Target, a tail assembly chaperone from Kitasatospora cheerisanensis: MTNTPVSLAGLMQEAEQTYTGLPIELRAGGTATLLNPVMLDDETREHAVELMAALDAADGTSIGDQVDAVRTALVSVADDQDAVHEEIRDWPVPALLLVLQHYMKAVQLGEASSSSS
Starting binder, an antibody Fv with heavy (H:) and light (L:) variable domains: VH: DVQLQESGPSLVKPSQTLSLTCSVTGDSITSGRWSWIRKFPGNRLEYMGYVRFRGNIYYNPSLKSRISITRDTSKNQYYLDLNSVTTEDTATYYCANNNGRYWGQGTLVTVSA VL: DIVLTQSPATLSVTPGNSVSLSCRASQSVRLILHWYQQKSHESPRLLIKYGHHRVSGIPSRFRGRGRGTRFRLSINSVETEDFGMYFCQQDHSDPLTFGGGTKLEIK

Predicted structure:
């Protein structure tokens, strides 16, 4: 065990490696990251969590409403919201559902354990 | 830094075509969304249409095929043509990018005999 | 078309006091609503994106809240530079639309 004091800067660098997100490729070039909710500001996190909870509760099973909620959730967690909004605006439904599935696995939502792959 | 500048005539006669150019510096028009927006007398804003990074174009149905938006990526410019104008098309015309993050200064176009 | 109804049409306030501007959508726009300020003879200035995300350089006294059909823009301790027009704009569905605006003026 080191006797070196922990610092906010050091802890935040470690957090970036610990609380990973899901990078996505942008057709306009570059990447954007769908962030781990822990890395979001408080207000953004509240909105994203509420939206994802509504997806889980899905009592209105309209494909259109579900897809619309998925798009909004993905935009909400993006590090570059404009870039992601523009990228996914015309994605087909299967891509939106699959990227959400990949995102949920990458950020381990609903799990407090270290059961990641 | 991103800058947008509208250019074109300030006076157009009824039934003619209004043609405007947006010149963009500091960013490529092949990235993001590039829009035309107008403000009527009385402070009403109308989103006229846009071109997306892949070249996809959207027109507001209220303009009923009178509108044409095109671009020239080699000049980093995009264009507005509005056909068959009437005095009701008198407005300040703006170009804007990325959901309105950057705007041109606007150009007043008066439609008058 | 999604209609955005802003209220009040005019809001008079003494500098230093706080205000809240309302934007109501005719159908859900989820979080995809933006707020603009426009002063006389200037281009619109983006303040808030995606319901609550303050754009870089915008003072913290501006705060956006809301989702779905009901949105508010709050300005804490209004400053003399804040007077002008405020518009909401939805970016959820084409055609993209603006609200009719709220004029913020000195009392």
């Amino acid at each position: 065990m080191t006797n070196t004091p922990v610092s906010l800067a050091g802890l935040m660098q470690e957090a970036e490696q610990t609380y990973t997100g899901l990078p996505i490729e942008l057709r306009a070039g570059g990447t954007a990251t769908l962030l781990n909710p822990v890395m979001l500001d408080d207000e953004t996190r509240e909105h994203a969590v509420e939206l994802m909870a509504a997806l889980d509760a899905a009592d209105g099973t309209s494909i259109g409403d579900q897809v619309d909620a998925v798009r909004t959730a993905l935009v909400s967690v993006a590090d570059d919201q404009d870039a992601v909004h523009e990228e996914i605006r015309d994605w087909p439904v299967p891509a939106l559902l699959l990227v959400l599935q990949h995102y949920m696995k990458a950020v381990q939502l609903g799990e407090a354990s270290s059961s990641s792959s | 830094d991103v800058q947008l500048q509208e250019s074109g005539p300030s006076l157009v006669k009824p039934s003619q075509t209004l043609s405007l150019t947006c010149s963009v510096t500091g960013d490529s028009i092949t990235s993001g969304r590039w829009s035309w927006i107008r403000k009527f007398p009385g402070n009403r804003l109308e989103y006229m249409g846009y071109v997306r990074f892949r070249g996809n174009i959207y027109y507001n149905p209220s303009l009923k095929s009178r509108i044409s938006i095109t671009r020239d990526t080699s000049k980093n410019q995009y264009y507005l043509d509005l056909n068959s104008v009437t005095t009701e098309d008198t407005a300040t015309y703006y170009c804007a990018n990325n959901n309105g993050r950057y705007w041109g200064q606007g150009t007043l176009v008066t439609v008058s005999a | 078309d999604i209609v955005l109804t802003q209220s009040p049409a005019t809001l008079s306030v003494t500098p230093g006091n706080s205000v809240s501007l309302s934007c109501r959508a005719s159908q859900s726009v989820r979080l995809i609503l933006h707020w603009y300020q426009q002063k006389s003879h200037e281009s619109p200035r983006l303040l808030i994106k995606y319901g609550h995300h303050r754009v870089s350089g915008i003072p913290s006294r501006f705060r956006g809240r809301g989702r779905g059909t009901r949105f508010r823009l709050s300005i804490n301790s209004v400053e003399t530079e804040d007077f002008g027009m405020y518009f909401c704009q939805q970016d959820h569905s084409d055609p993209l639309t603006f609200g009719g605006g709220t004029k913020l003026e000195i009392k």

Residues are numbered sequentially along each chain. Binder residues carry the prefix H: or L:, and residues without a prefix belong to the target. The structures and the gains, losses and ties in binding described here are all computed, not measured.

The modelled site is a largely helical, charged surface. Acidic residues such as D68, D82 and E86 alternate with R27 and R89, while T72, V75 and H85 offer less charged ground. In the starting design, H:R33 and H:R52 pair with E86, L:K49 with D82, and L:D91 and L:D94 with R89. L:Y50 lies against V75, Q81 and H85, and L:H52 against E43, T44 and H47.

Variant L:Y50H + L:H52T behaves, by prediction, as a severely compromised binder, so the running best stays the starting design. Both changes sit in CDR-L2. L:Y50 also hydrogen-bonds D82, and L:H52 hydrogen-bonds T44. The model does not place the new side chains reliably, so contacts cannot explain the loss; a plausible inference is that both replacements are too small to fill the space.

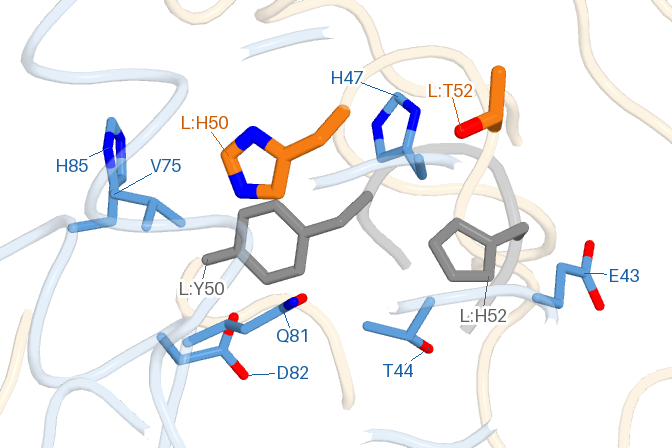
Close-up of L:Y50H and L:H52T, with old side chains gray, new ones orange, and target residues E43, T44, H47, V75, Q81, D82 and H85 blue. Here and below, any dashes link polar atoms that lie close in one sampled model; the text counts only contacts that most of the models share.

Let's talk about H:R33S with L:I32Q. The pair is not predicted to change binding appreciably, and the running best stays. In CDR-H1, H:R33 forms a salt bridge with E86, which H:S33 replaces with a hydrogen bond. In CDR-L1, L:I32 rests on H85, and L:Q32 hydrogen-bonds it instead. L:D91 loses its salt bridge with R89. The new polar contacts perhaps offset what is lost.

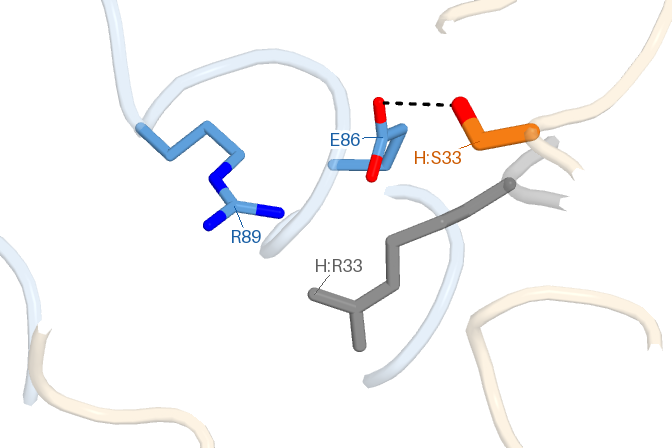
Close-up of H:R33S beside target residues E86 and R89.

Comment attached to H:F53W with L:R30N: the pair seems not to matter for predicted binding, and the running best stays. H:W53, in CDR-H2, covers the same R27 and A28 as H:F53. In CDR-L1, L:R30 has a salt bridge with D68; L:N30 keeps a hydrogen bond there and adds one to T72. Similar contacts before and after probably account for the tie.

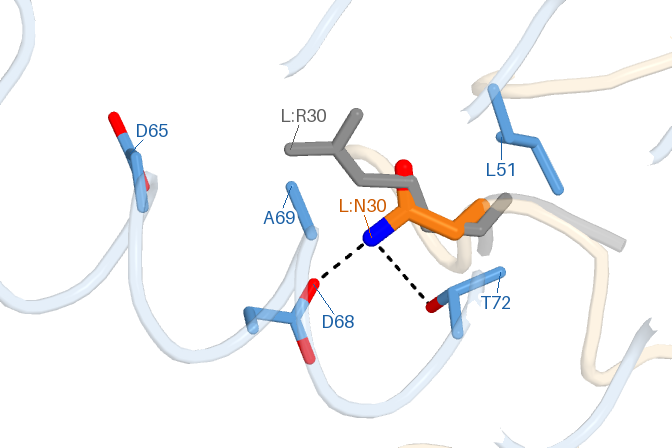
Close-up of L:R30N with target residues L51, D65, D68, A69 and T72.

For the H:R52N + H:R54Y variant, predicted binding probably deteriorates, and by a wide margin; the running best stays. Both positions are in CDR-H2. H:R52 bridges E86 and D90, and H:R54 bridges D90, although both arginines also sit near the like-charged R27. The variant's placement is too uncertain to read new contacts from, but losing two positive charges beside acidic residues is a likely cost.

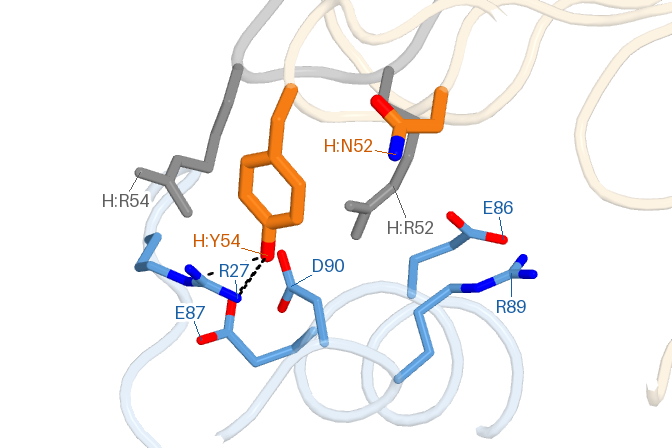
Close-up of H:R52N and H:R54Y with target residues R27, E86, E87, R89 and D90.

Variant L:R30G + L:H52Y + L:H92L behaves as an improved binder in the predictions, and becomes the running best. L:G30 gives up the salt bridge with D68 and only grazes L51 and T72. L:Y52 keeps its predecessor's contacts with E43, T44 and H47, including the T44 hydrogen bond. In CDR-L3, L:L92 trades a hydrogen bond to D68 for contact with both D68 and T72. L:I32 now also reaches T72 and V75. The added nonpolar contact may help, but the three changes cannot be separated.

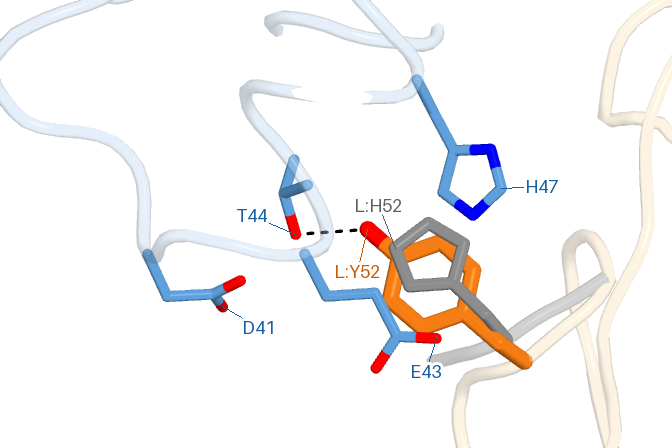
Close-up of L:H52Y with target residues D41, E43, T44 and H47.

Let's talk about H:F53M, L:Y50H and L:D91S. Together they are predicted to hurt binding badly, so the running best stays. H:F53 covers R27 and A28; L:Y50 touches V75, Q81, D82 and H85 and hydrogen-bonds D82; L:D91 has a salt bridge with R89 and hydrogen bonds to H85. None of the replacements settles into a dependable position, so the contacts do not say which matters most. Removing the negative charge of L:D91 near R89 is one plausible cost.

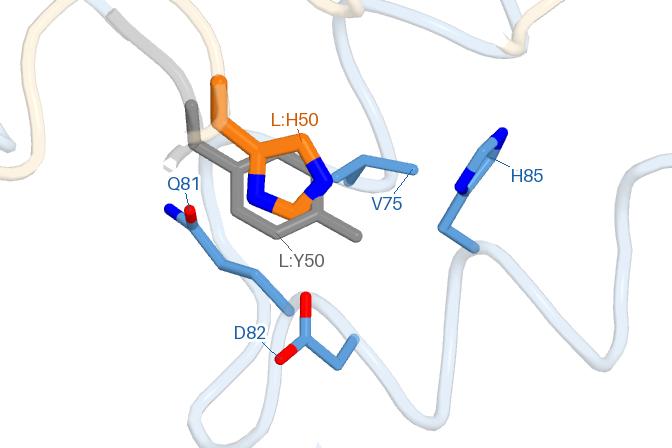
Close-up of L:Y50H with target residues V75, Q81, D82 and H85.

Comment attached to H:Y50E, H:R52L and H:N99Q: the set seems to hurt predicted binding greatly, and the running best stays. H:E50, in CDR-H2, replaces a hydrogen bond to R89 with a salt bridge, and H:Q99, in CDR-H3, gains contact with D82 and E86. H:L52, however, loses the salt bridges to E86 and D90. That lost positive charge is the likeliest cost, though the trial does not isolate it.

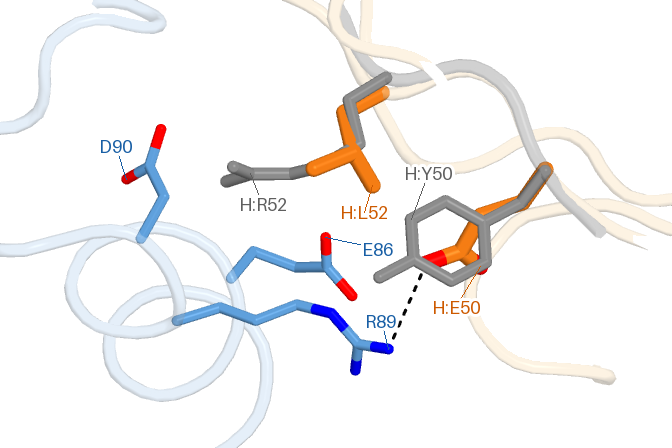
Close-up of H:Y50E and H:R52L with target residues E86, R89 and D90.

For the L:Y50V + L:Y52F variant, predicted binding probably deteriorates sharply, and the running best stays. L:Y50 combines broad contact with a hydrogen bond to D82, and L:Y52 does the same around E43 and H47 with a hydrogen bond to T44. The modelled arrangement is unreliable, so there are no new contacts to compare. By inference, valine is too small and nonpolar to stand in for L:Y50, while phenylalanine at 52 lacks only the hydroxyl.

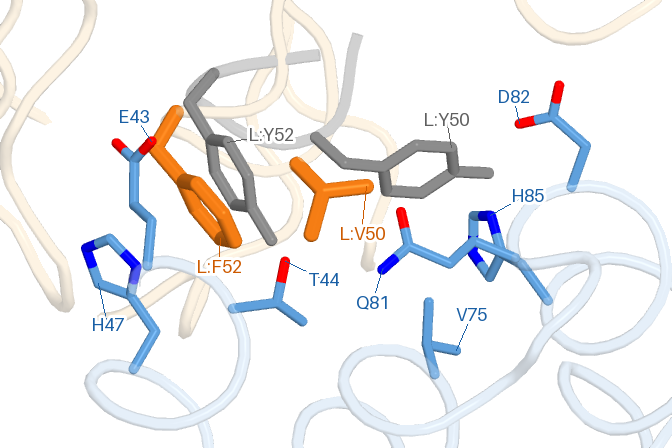
Close-up of L:Y50V and L:Y52F with target residues E43, T44, H47, V75, Q81, D82 and H85.

Variant L:G30E + L:L31K + L:L96F behaves as a compromised binder in the predictions, and the running best stays. L:E30 reaches D68, A69 and T72, L:K31 gains a hydrogen bond to H47, and L:F96, in CDR-L3, rests on R89. Yet L:I32 loses T72 and V75. More contact at the changed positions does not bring a gain; placing a negative L:E30 against D68 is a probable penalty.

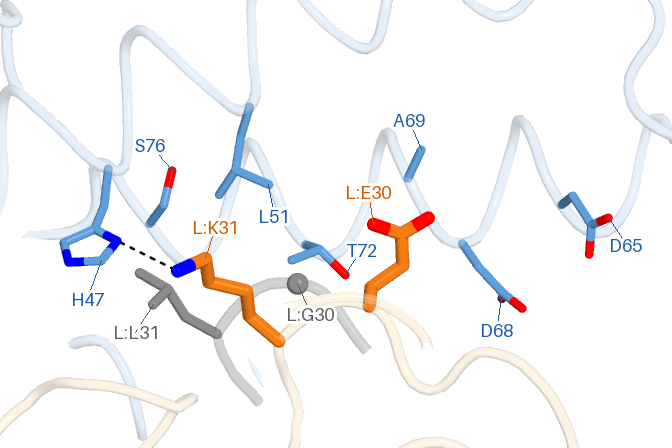
Close-up of L:G30E and L:L31K with target residues H47, L51, D65, D68, A69, T72 and S76.

Let's talk about L:K49Y, L:D94F and L:L96E. The trio is predicted to hurt binding severely, so the running best stays. L:K49, a framework residue, loses its salt bridge with D82 on becoming tyrosine, and L:D94, in CDR-L3, loses its salt bridge with R89 on becoming phenylalanine. L:E96 makes a new salt bridge with R89, but this apparently does not compensate for two lost charge pairs.

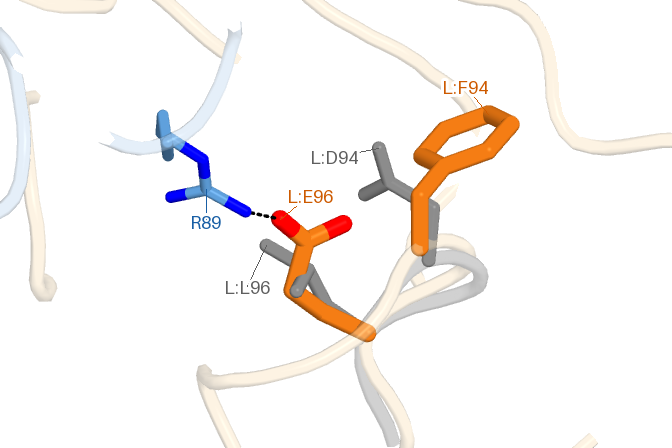
Close-up of L:D94F and L:L96E with target residue R89.

Comment attached to L:G30R, L:Y50H and L:D91E: the combination seems to hurt predicted binding greatly, and the running best stays. It puts arginine back at 30, removes the tyrosine that hydrogen-bonds D82, and lengthens the acid that meets H85 and R89. The model finds no trustworthy arrangement, so the cause stays open. L:E91 keeps the negative charge, which suggests that charge alone may not be enough there.

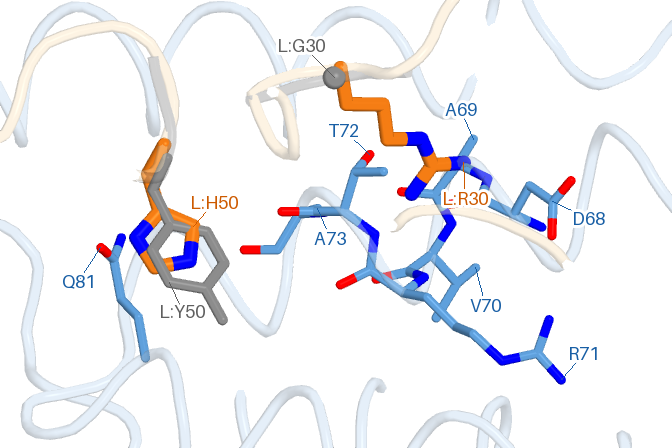
Close-up of L:G30R and L:Y50H, laid onto the earlier design's pose, with target residues D68, A69, V70, R71, T72, A73 and Q81.

For the H:F53Y + L:L31R + L:Y52I variant, predicted binding probably deteriorates, and the running best stays. H:Y53 still covers R27 and A28, and L:R31 gains a salt bridge with E43 while keeping H47. L:I52 retains only E43, losing H47 and the hydrogen bond to T44. Isoleucine has neither an aromatic ring nor a hydroxyl, a likely but unisolated reason for the loss.

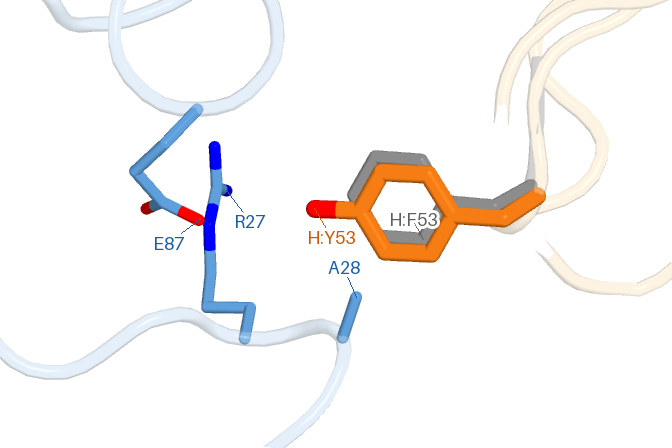
Close-up of H:F53Y with target residues R27, A28 and E87.

Variant H:R54N + L:L31I behaves as an improved binder in the predictions, and becomes the running best. In the previous best, H:R54 shows only like-charge proximity to R27; H:N54 barely meets R27 and D90. L:I31 keeps the contacts with H47 and L51 and adds S76. Easing the repulsion at R27 may help, as may the extra contact, but the pair leaves their shares unknown.

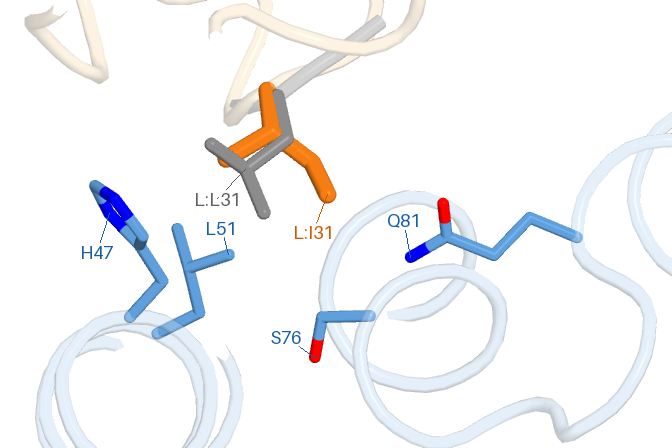
Close-up of L:L31I with target residues H47, L51, S76 and Q81.

Let's talk about L:K49R, L:Y50F and L:L92D. Together they are predicted to hurt binding, so the running best stays. L:R49 preserves the salt bridge with D82 and adds contact. L:F50 keeps all of the tyrosine's packing but loses its hydrogen bond to D82. L:D92 gives up T72 and sits near the like-charged D68, a probable source of repulsion.

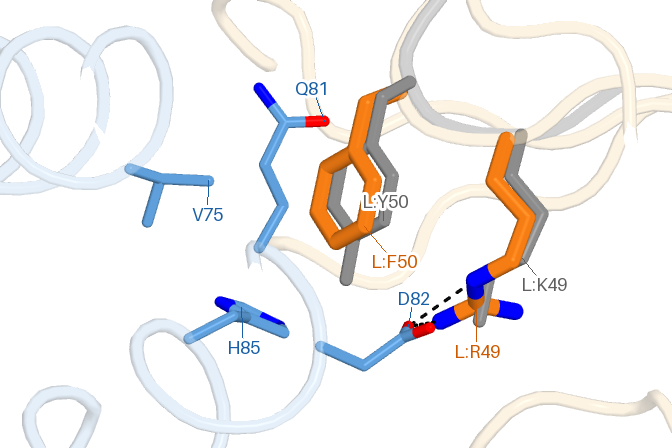
Close-up of L:K49R and L:Y50F with target residues V75, Q81, D82 and H85.

Comment attached to L:D94I with L:L96R: the pair seems to hurt predicted binding greatly, and the running best stays. L:I94 loses the salt bridge with R89 and finds no lasting partner. L:R96 replaces a leucine that hardly meets R89 with a positive charge beside it. Both changes make the surroundings of R89 less favorable in charge, which probably explains much of the loss.

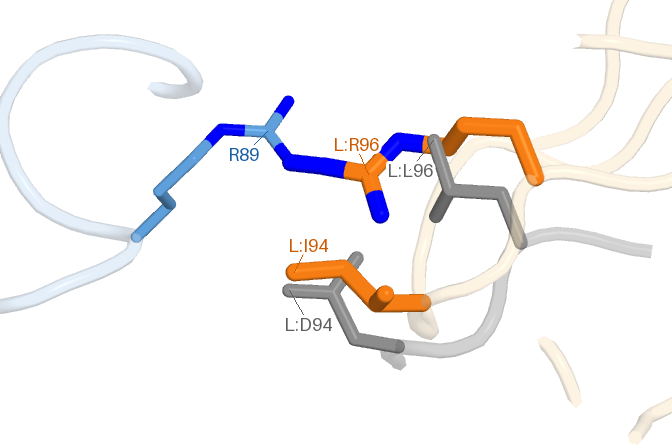
Close-up of L:D94I and L:L96R with target residue R89.

For the L:I32A + L:D91G variant, predicted binding probably deteriorates severely, and the running best stays. L:I32 spans T72, V75 and H85, whereas L:A32 scarcely meets H85. L:D91 hydrogen-bonds H85 through its side chain and both H85 and R89 through its backbone; L:G91 retains only slight contact with H85. The likely reason is simply too little side chain at two contact positions.

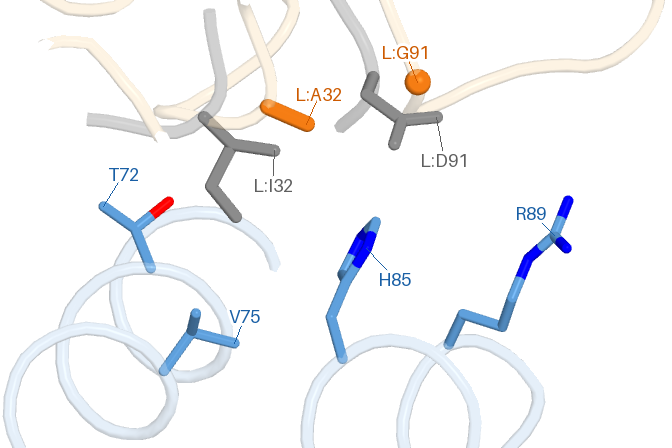
Close-up of L:I32A and L:D91G with target residues T72, V75, H85 and R89.

Variant H:F53L + L:I32Y + L:L92F behaves, by prediction, as a severely compromised binder, and the running best stays. H:L53 leaves R27 and A28 for E86, and H:R52 loses its hydrogen bond to the backbone of E86. L:Y32 keeps its old contacts and hydrogen-bonds the backbone of R71, while L:F92 keeps D68 but loses T72. The larger light-chain rings may fit poorly, though the effects are not separated.

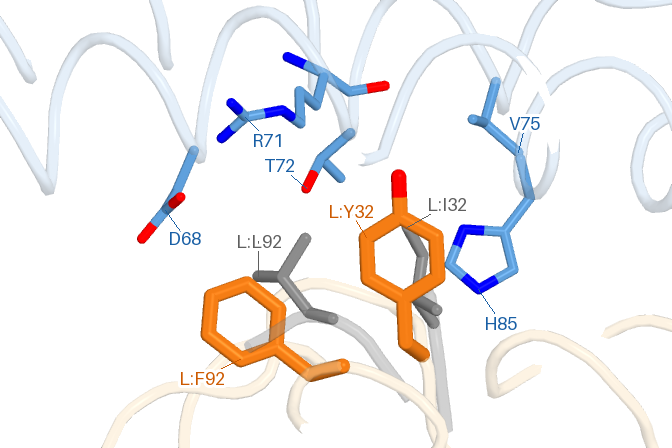
Close-up of L:I32Y and L:L92F with target residues D68, R71, T72, V75 and H85.

Let's talk about L:Y52L with L:L92M. The pair is predicted to hurt binding, so the running best stays. L:L52 touches only H47, losing E43 and the hydrogen bond to T44. L:M92 holds D68 but not T72. The missing ring and hydroxyl at 52 are a plausible cause, with a possible contribution from 92.

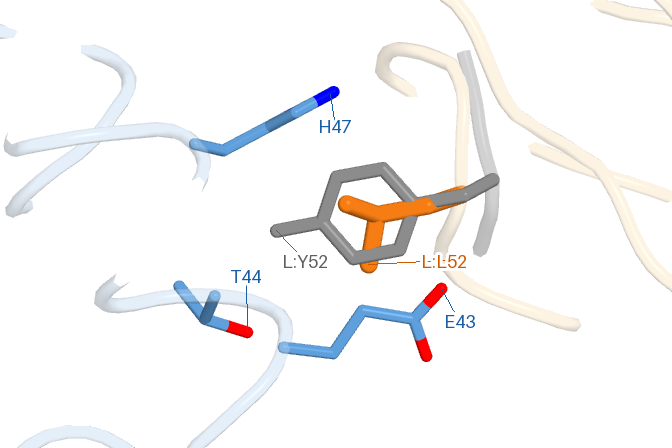
Close-up of L:Y52L with target residues E43, T44 and H47.

The overall best is the design carrying H:R54N, L:R30G, L:L31I, L:H52Y and L:H92L, with a large predicted improvement over the start.

Final binder, heavy and light variable domains: VH: DVQLQESGPSLVKPSQTLSLTCSVTGDSITSGRWSWIRKFPGNRLEYMGYVRFNGNIYYNPSLKSRISITRDTSKNQYYLDLNSVTTEDTATYYCANNNGRYWGQGTLVTVSA VL: DIVLTQSPATLSVTPGNSVSLSCRASQSVGIILHWYQQKSHESPRLLIKYGYHRVSGIPSRFRGRGRGTRFRLSINSVETEDFGMYFCQQDLSDPLTFGGGTKLEIK

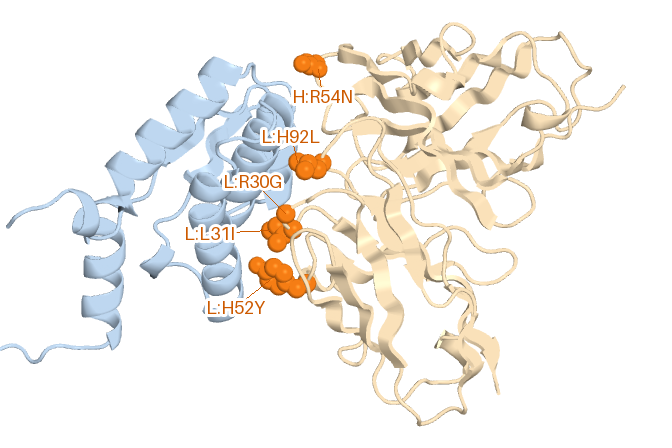
The whole modelled complex, with the target pale blue, the binder pale orange, and the side chains that differ from the start as orange spheres.

The predictions favor a binder that matches this target's charges and places aromatic and mid-sized nonpolar side chains between them. On the light chain, tyrosines at 50 and 52 join broad contact to hydrogen bonds with D82 and T44; every replacement tried for either tyrosine comes with a predicted loss, always alongside other changes. Acids at L:91 and L:94 suit H85 and R89, and a positive residue at L:49 suits D82. On the heavy chain, H:R52 pairs with E86 and D90, and both variants that remove it fare far worse.

Isoleucine at L:31 and L:32 and leucine at L:92 fit the ground from H47 to V75 and D68. An aromatic at H:53 covers R27 and A28, and tryptophan appears tolerated there. Glycine at L:30 and asparagine at H:54 belong to improved combinations, so a charge at either place is not clearly needed. What to avoid is an acid near D68, a positive charge at L:96 near R89, and small or purely nonpolar substitutes for the two tyrosines. Because every variant combines changes, these remain computed tendencies rather than proven single-residue effects.